# Reading a Helical Minibinder on CutA

Target, the cation tolerance protein CutA from bacteria: MEDQAIVVLVTAPDMETGREIGRILVEKKLAACANVISPVNSLFTWEGKINDEQEVLLIIKSRLSIFQDRLLPAILELHPYQVPEVLALPVLVGNPAYLEWIAESTAGEL

Starting binder, an 87-residue minibinder: KKSFKEINLIRKFRIFLRLLLRAIKSGNINKQKRVVKEMLALLKQGGVISEKEFKEMKKEVEKEDDNKFFEKMYKIFLKVLRKMEAQ

Co-folded model of the target and the binder:
């Protein structure tokens, strides 16, 4: 049974931080790829006030089986915020060759 | 003689210092408050301030609407960063 490919969405406060996080995750084989998209306007209510902040969005390609024990802890360690946005979405279907590449790129080292 | 945890805390503090300066320059008070509260949480995590000090300082920050207060905080945090780096 093949491991489920996932897309992990992470917001980071700026491009420098986002690129740093993405680079480290790829180097550690915790992500096959990390796109860093800028600009992103983050709109949210916090302490009763509407905030509008420019951030970046990471789109991280990885595997479900390593999310809880390896990928998520690494993101939380690297991310500056105490409670960062980290959401994993399953890849329902995709290009088989690309999905295989995700698995190969995140395989191996414990 | 710094541990990985200490180096990582300094790295995060440096990121927030950069974000605070940008928020001050843009006049975005809400972001200034959020960033300072995150920086205070890091200082508590690193043992630089107590839980009591953290809670008191958070309340003071929440009441502030003046860019000048956060300019003062920036200067204080810059000194804290330099001390953390010097060990």
């Amino acid at each position: 049974m093949e491991d489920q490919a996932i897309v992990v969405l992470v917001t980071a406060p700026d491009m420098e931080t986002g690129r740093e996080i993405g680079r480290i995750l790829v180097e550690k084989k915790l992500a096959a790829c990390a796109n860093v998209i800028s600009p992103v306007n983050s709109l949210f209510t916090w302490e009763g006030k509407i905030n509008d902040e420019q951030e970046v969005l990471l789109i991280i390609k990885s595997r479900l089986s390593i999310f809880q024990d390896r990928l998520l802890p690494a993101i939380l360690e690297l991310h500056p915020y105490q409670v960062p946005e980290v959401l994993a979405l399953p890849v329902l279907v995709g290009n088989p060759a690309y999905l295989e590449w995700i698995a190969e790129s995140t395989a191996g080292e414990l | 003689k710094k541990s990985f945890k200490e180096i990582n805390l300094i790295r995060k503090f440096r990121i927030f210092l950069r974000l605070l300066l940008r928020a001050i320059k843009s006049g975005n008070i809400n972001k200034q408050k959020r960033v300072v509260k995150e920086m205070l949480a890091l200082l508590k995590q690193g043992g630089v301030i107590s839980e009591k000090e953290f809670k008191e300082m958070k309340k003071e920050v929440e009441k502030e609407d003046d860019n000048k207060f956060f300019e003062k905080m920036y200067k204080i945090f810059l000194k804290v960063l330099r001390k953390m780096e010097a060990q």

Every structure and every outcome below is computed, not measured, so experiments may show something different about binding.

## Arginines on helices 1 and 2

The first mutant is R18N/L19K/R34A. In the starting design, the first incumbent, R18 on helix 1 forms salt bridges with the target's D14 and E16 and a hydrogen bond with its T17. Next to it, L19 rests on target P13. On helix 2, R34 lies against target F44 and W46 and pairs with E53. The mutant scores far below the incumbent, which stays. The prediction settles on no reliable pose, so there are no new contacts to read. A likely reason is the loss of two positive charges that face target acids, though the three changes cannot be separated.

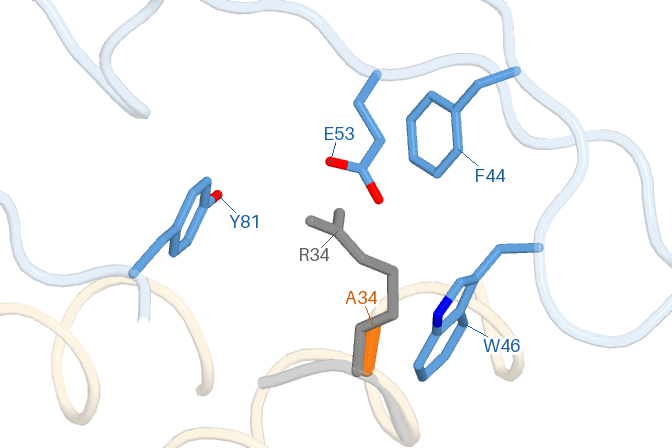
R34A laid onto the earlier design's pose, with the old side chain gray, the new one orange, and target residues F44, W46, E53 and Y81 blue. Here and below, any dashes link polar atoms that lie close in one sampled model; the text follows the consensus of the predictions, so the two can differ.

The second mutant, R11M/I15F/R22H, stays on helix 1. R11 forms a salt bridge with target E20 and hydrogen-bonds to the backbone of L78, I15 sits on target P80, and R22 pairs with target D14. Together the changes are predicted to be severely damaging, and the incumbent holds. Again no dependable pose emerges. Methionine cannot replace the charge that R11 offers E20, which may be part of the reason, but the larger ring at 15 and the histidine at 22 are also under suspicion.

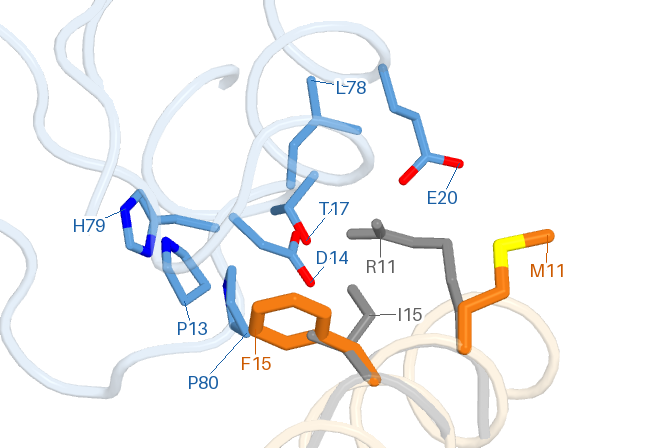
R11M and I15F laid onto the earlier design's pose, with target residues P13, D14, T17, E20, L78, H79 and P80.

R18N/N28H/R34V returns to two of those arginines and adds N28, a loop residue with no lasting contact to the target. R18 still starts from its bonds to target D14, E16 and T17, and R34 from F44, W46 and E53. This mutant is a far poorer predicted binder, and the incumbent remains. The pose is unreliable once more. Valine, like alanine before it, is uncharged and cannot pair with target E53, which fits the loss without proving its source.

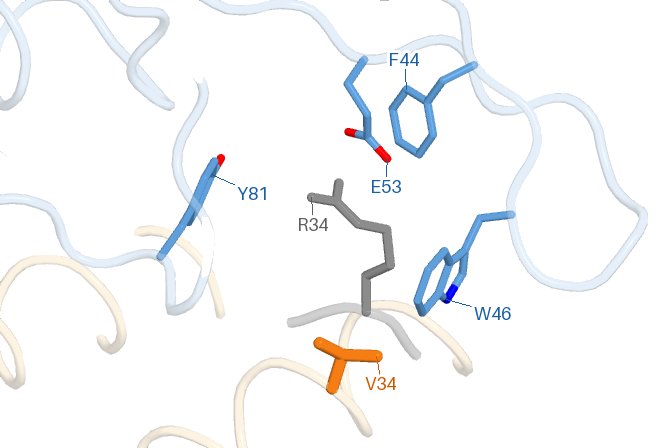
R34V, with target residues F44, W46, E53 and Y81.

Next comes R11E/K37R/E38P. R11 has its partners E20 and L78 on the target, K37 on helix 2 forms a salt bridge with target E47, and E38 lies against target Y81. Predicted affinity is much lower, and the incumbent is kept. No trustworthy pose is available. R11E places a negative charge where the target already has E20, and proline tends to break a helix, so either could account for much of the loss.

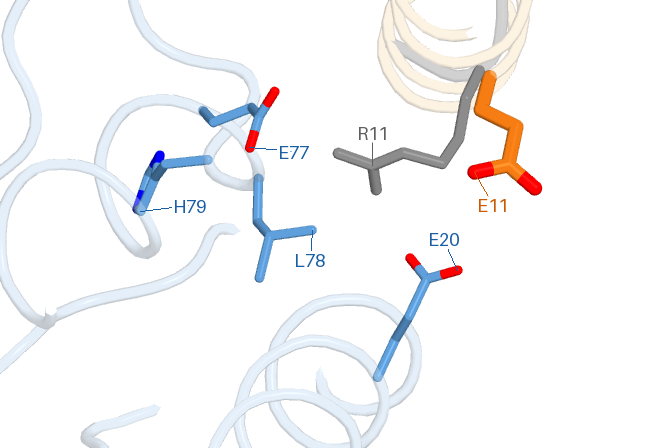
R11E laid onto the earlier design's pose, with target residues E20, E77, L78 and H79.

## The E77 to Y81 stretch of the target

In F4M/K12A/N30H, F4 begins by resting on target E77. K12 hydrogen-bonds to the backbone of target E77 and H79 and lies on P80, while N30 only brushes target K49 and N51. The mutant scores below the incumbent, which stays in place. M4 has no lasting contact, A12 keeps only P80, and H30 gains a hydrogen bond to target N51. The likeliest cost is at position 12, since alanine has no polar group with which to replace the lysine's bonds.

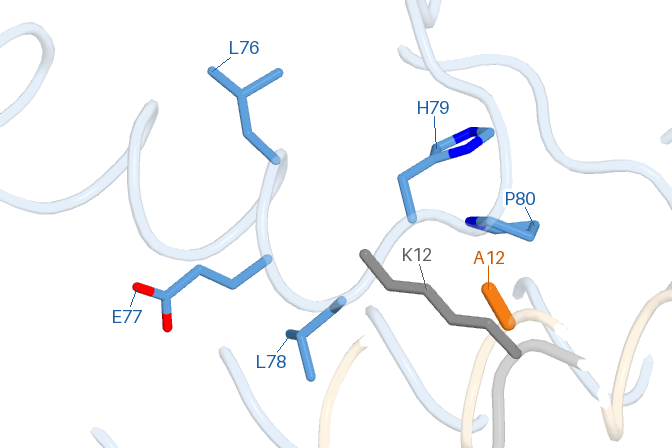
K12A, with target residues L76, E77, L78, H79 and P80.

R18K/E38R makes two changes. R18 holds target D14, E16 and T17, and E38 touches target Y81. The pair is predicted to be heavily damaging, so the incumbent is unchanged. No firm pose is found. Lysine keeps the positive charge at 18, so charge alone may not be enough there. The reversal of charge at 38 is an equally open explanation.

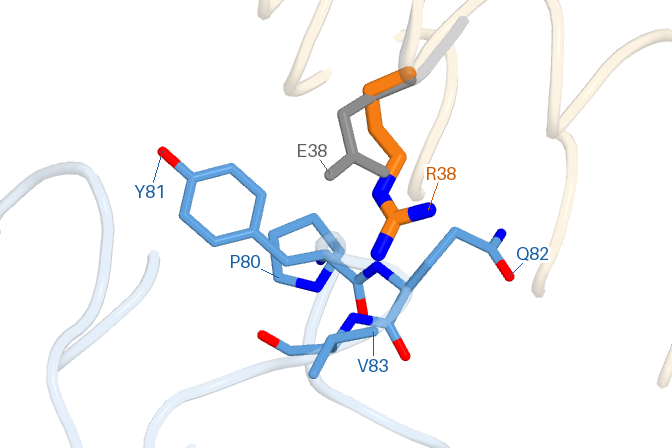
E38R laid onto the earlier design's pose, with target residues P80, Y81, Q82 and V83.

The mutant K12Y/F16Y/E38A changes three neighbors of this stretch. K12 reaches the backbone of target E77 and H79, F16 lies across target P80 and Y81, and E38 meets Y81. A predicted loss follows, plain but not among the largest, and the incumbent survives. The pose is uncertain. Tyrosine at 12 gives up lysine's charge and flexible chain, and alanine at 38 gives up a polar group; the data do not say which matters more.

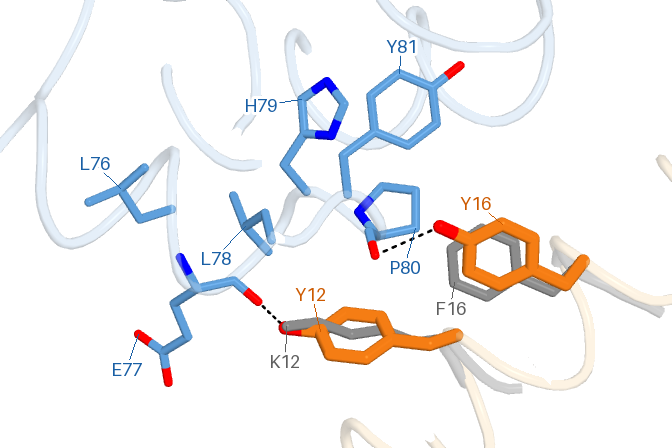
K12Y and F16Y, with target residues L76, E77, L78, H79, P80 and Y81.

## Acidic residues E47 and E53, and the strands beside them

F4R/K31R/E62R brings three arginines. F4 rests on target E77, K31 on helix 2 lies against target E53, and E62 on helix 3 sits near target E47, a pairing of like charges. The mutant is predicted to be advantageous and becomes the incumbent, carrying all three changes forward. R31 still covers E53, and R62 now lies against E47, while R4 finds no steady partner. Replacing repulsion with attraction at 62 is a reasonable explanation, though the changes came as a set.

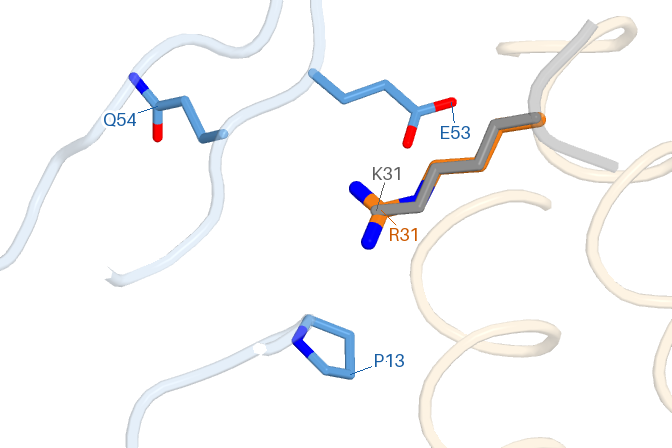
K31R, with target residues P13, E53 and Q54.

N8T/F16N/N30Q is built on that new incumbent. N8 hydrogen-bonds to the backbone of target E77, F16 covers target P80 and Y81, and N30 touches target W46 and bonds to N51. The result is tolerated: predicted affinity is about level, and the incumbent stays. T8 bonds to E77 itself, N16 bonds to the backbone of P80, and Q30 bonds to the backbone of W46 and reaches K49. Each polar replacement finds a partner, which may be why little changes.

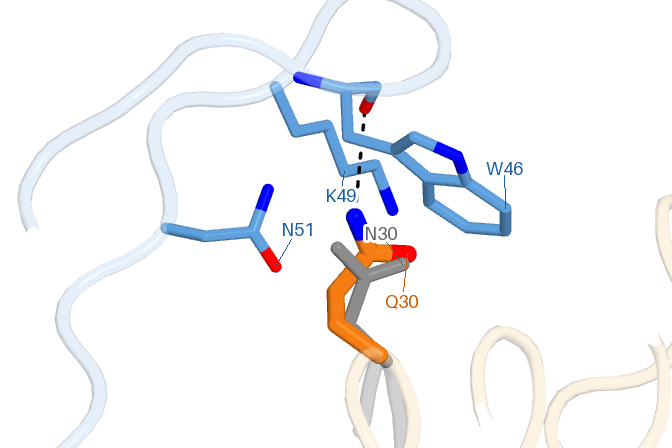
N30Q, with target residues W46, K49 and N51.

In R18Y/R31N/A41P, R18 bonds to target D14, E16 and T17, R31 lies on target E53, and the small A41 on helix 2 rests on target Q82. The mutant scores far below the incumbent, which is retained. There is no reliable pose to inspect. Two positive charges facing acids are gone, and proline is a poor fit inside a helix; any of these could drive the loss.

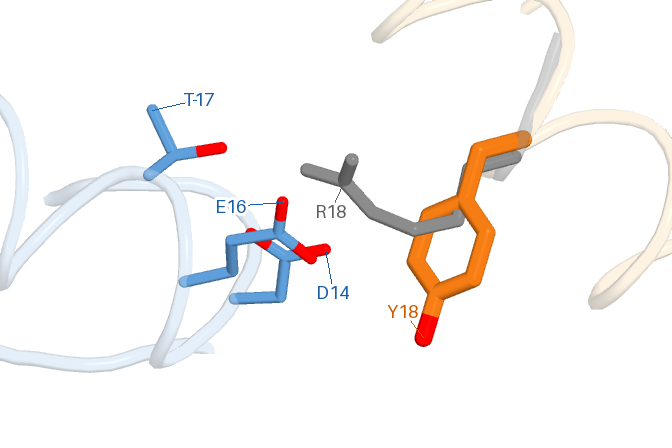
R18Y laid onto the earlier design's pose, with target residues D14, E16 and T17.

## Y81 and Q82 at the far end of helix 2

E38W/Q45Y tests two aromatic rings. In the incumbent, E38 touches target Y81 and hydrogen-bonds to the backbone of Q82, and Q45 hydrogen-bonds to Q82. The pair is a poorer predicted binder, and the incumbent stays. W38 still meets Y81 but loses the bond to Q82, and Y45 has no lasting contact. Losing both polar links to Q82 is the probable reason.

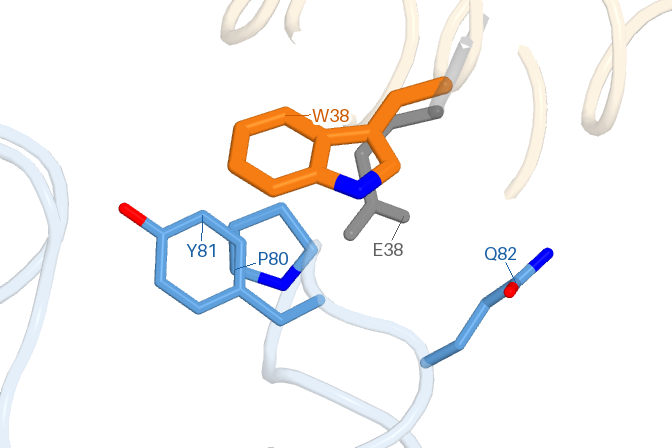
E38W, with target residues P80, Y81 and Q82.

R11Y/L19D goes back to helix 1, where R11 pairs with target E20 and bonds to the backbone of L78, and L19 rests on target P13. The change in prediction is a large loss, and the incumbent is untouched. The pose cannot be trusted. Tyrosine lacks the positive charge that suits E20, and aspartate puts a charge where a greasy side chain met proline; both may contribute.

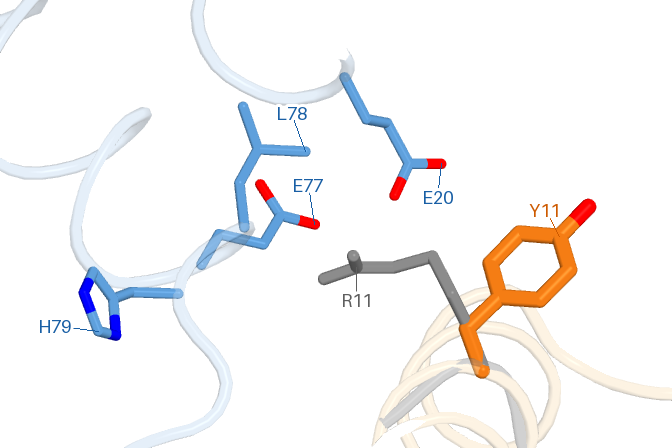
R11Y laid onto the earlier design's pose, with target residues E20, E77, L78 and H79.

## W46, E47 and the neighboring strand

R14K/K58Y changes two residues that have no steady contact with the target, one on helix 1 and one on helix 3. The mutant scores above the incumbent and replaces it, so both changes are carried forward with the earlier three. K14 still touches nothing, but Y58 lies against target W46 and E47 and hydrogen-bonds to E47. K37 gives up its own contacts with those two residues. The new aromatic, polar contact at 58 probably helps, although R14K is not tested apart from it.

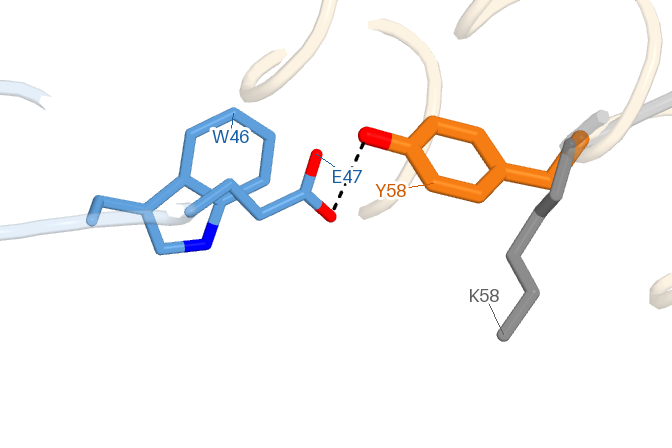
K58Y, with target residues W46 and E47.

In L19V/R22Q/N30R, L19 rests on target P13, R22 has a salt bridge with target D14, and N30 touches target W46 and bonds to N51. The mutant is a better predicted binder and becomes the incumbent, adding all three changes. V19 keeps its place on P13, while Q22 only grazes D14. R30 bonds to N51 and to the backbone of W46, and lies against W46 and K49. The longer side chain at 30 may gain more than is lost at 22.

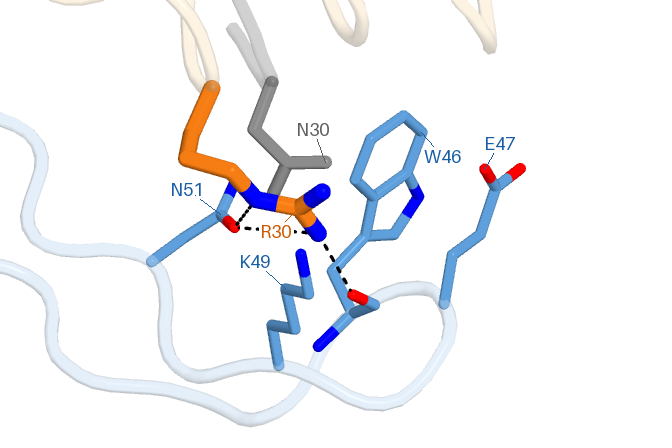
N30R, with target residues W46, E47, K49 and N51.

## Q82 and the P80 to Y81 surface

A41L/Q45N works at target Q82, which A41 rests on and Q45 hydrogen-bonds. The mutant is predicted to be tolerated, with no real gain, so the incumbent stays. L41 still rests on Q82, and N45 still bonds to it. Keeping both contacts, one of them through a similar polar group, fits the level result.

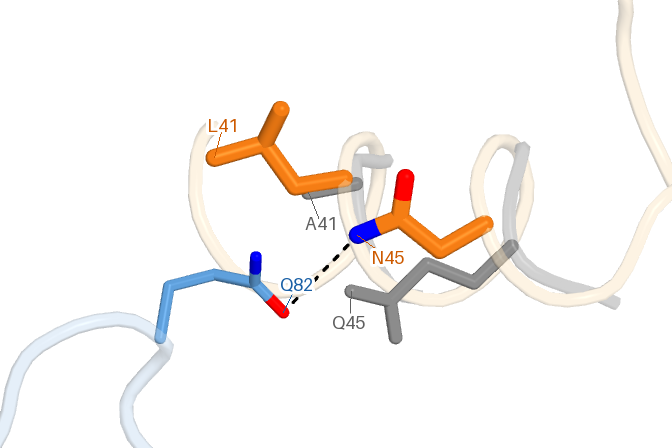
A41L and Q45N, with target residue Q82.

N8I/F16L/K37A removes polarity at two places. N8 hydrogen-bonds to target E77 and its backbone, F16 covers target P80 and Y81, and K37 pairs with target E47. Predicted affinity barely moves, and the incumbent is kept. I8 lies against E77, L16 still covers P80 and Y81, and A37 rests on W46. R11 loses its bonds to E20 and L78 in this pose, so the contact list alone does not explain the level result.

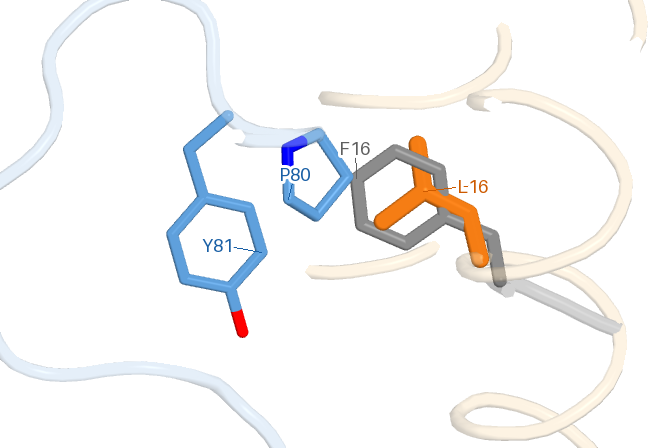
F16L, with target residues P80 and Y81.

F16L/K37A/I76L repeats two of those changes, with the same starting contacts, and leaves N8 alone. I76 on helix 4 has no steady contact with the target. This too is predicted to be tolerated, and the incumbent stays. L16 again covers P80 and Y81, A37 again meets W46, and L76 touches nothing. Another nonpolar side chain seems adequate at 16.

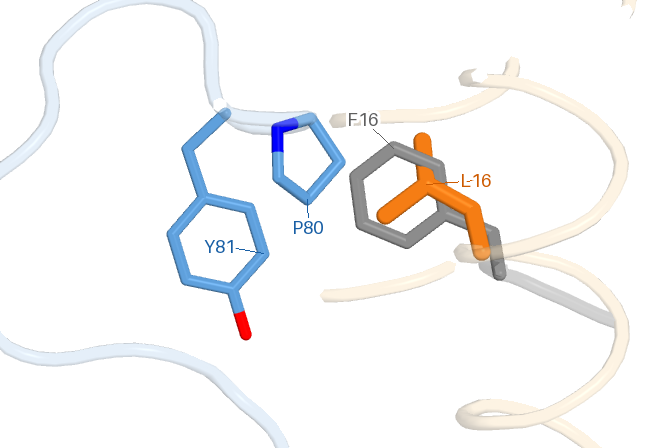
F16L, with target residues P80 and Y81.

The overall best is therefore the standing incumbent, with F4R, R14K, L19V, R22Q, N30R, K31R, K58Y and E62R. It is predicted to be far better than the starting design.

Best predicted binder: KKSRKEINLIRKFKIFLRVLLQAIKSGNIRRQKRVVKEMLALLKQGGVISEKEFKEMYKEVRKEDDNKFFEKMYKIFLKVLRKMEAQ

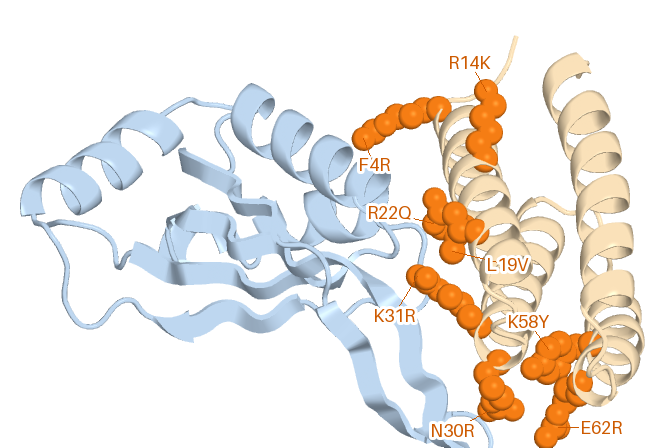
The whole final complex, with the target pale blue, the binder pale orange, and the side chains that differ from the start shown as orange spheres.

## What this target wants from a binder

The predictions favor positive charge facing the target's acids. Arginine at 11 and 18 is the safest choice: every replacement tried sits in a mutant with a large predicted loss, even lysine at 18. Arginine at 34 looks similar, but its replacements always came alongside R18N. Position 31 favors arginine near target E53, and position 62 favors arginine over glutamate near E47.

On helix 1, keep lysine at 12, where a flexible, charged chain can reach the target's backbone, and a modest nonpolar residue at 19 against P13; valine serves, while both charged replacements sit in failing sets. Position 16 is forgiving, accepting leucine or asparagine, and position 8 also tolerates change.

On helix 2, a long polar side chain at 30 suits W46, K49 and N51, and arginine is the favored version. Glutamate is best left at 38, since all four replacements came with losses, though never alone. At 45, a small polar side chain that can bond to Q82 is preferable to tyrosine. The salt bridge from 37 to E47 appears dispensable, while tyrosine at 58 on helix 3 is a promising partner for E47.

Avoid negative charge near E20 and E47, and avoid proline within helix 2. Much of this advice rests on changes made together, so single changes would be the natural way to test it.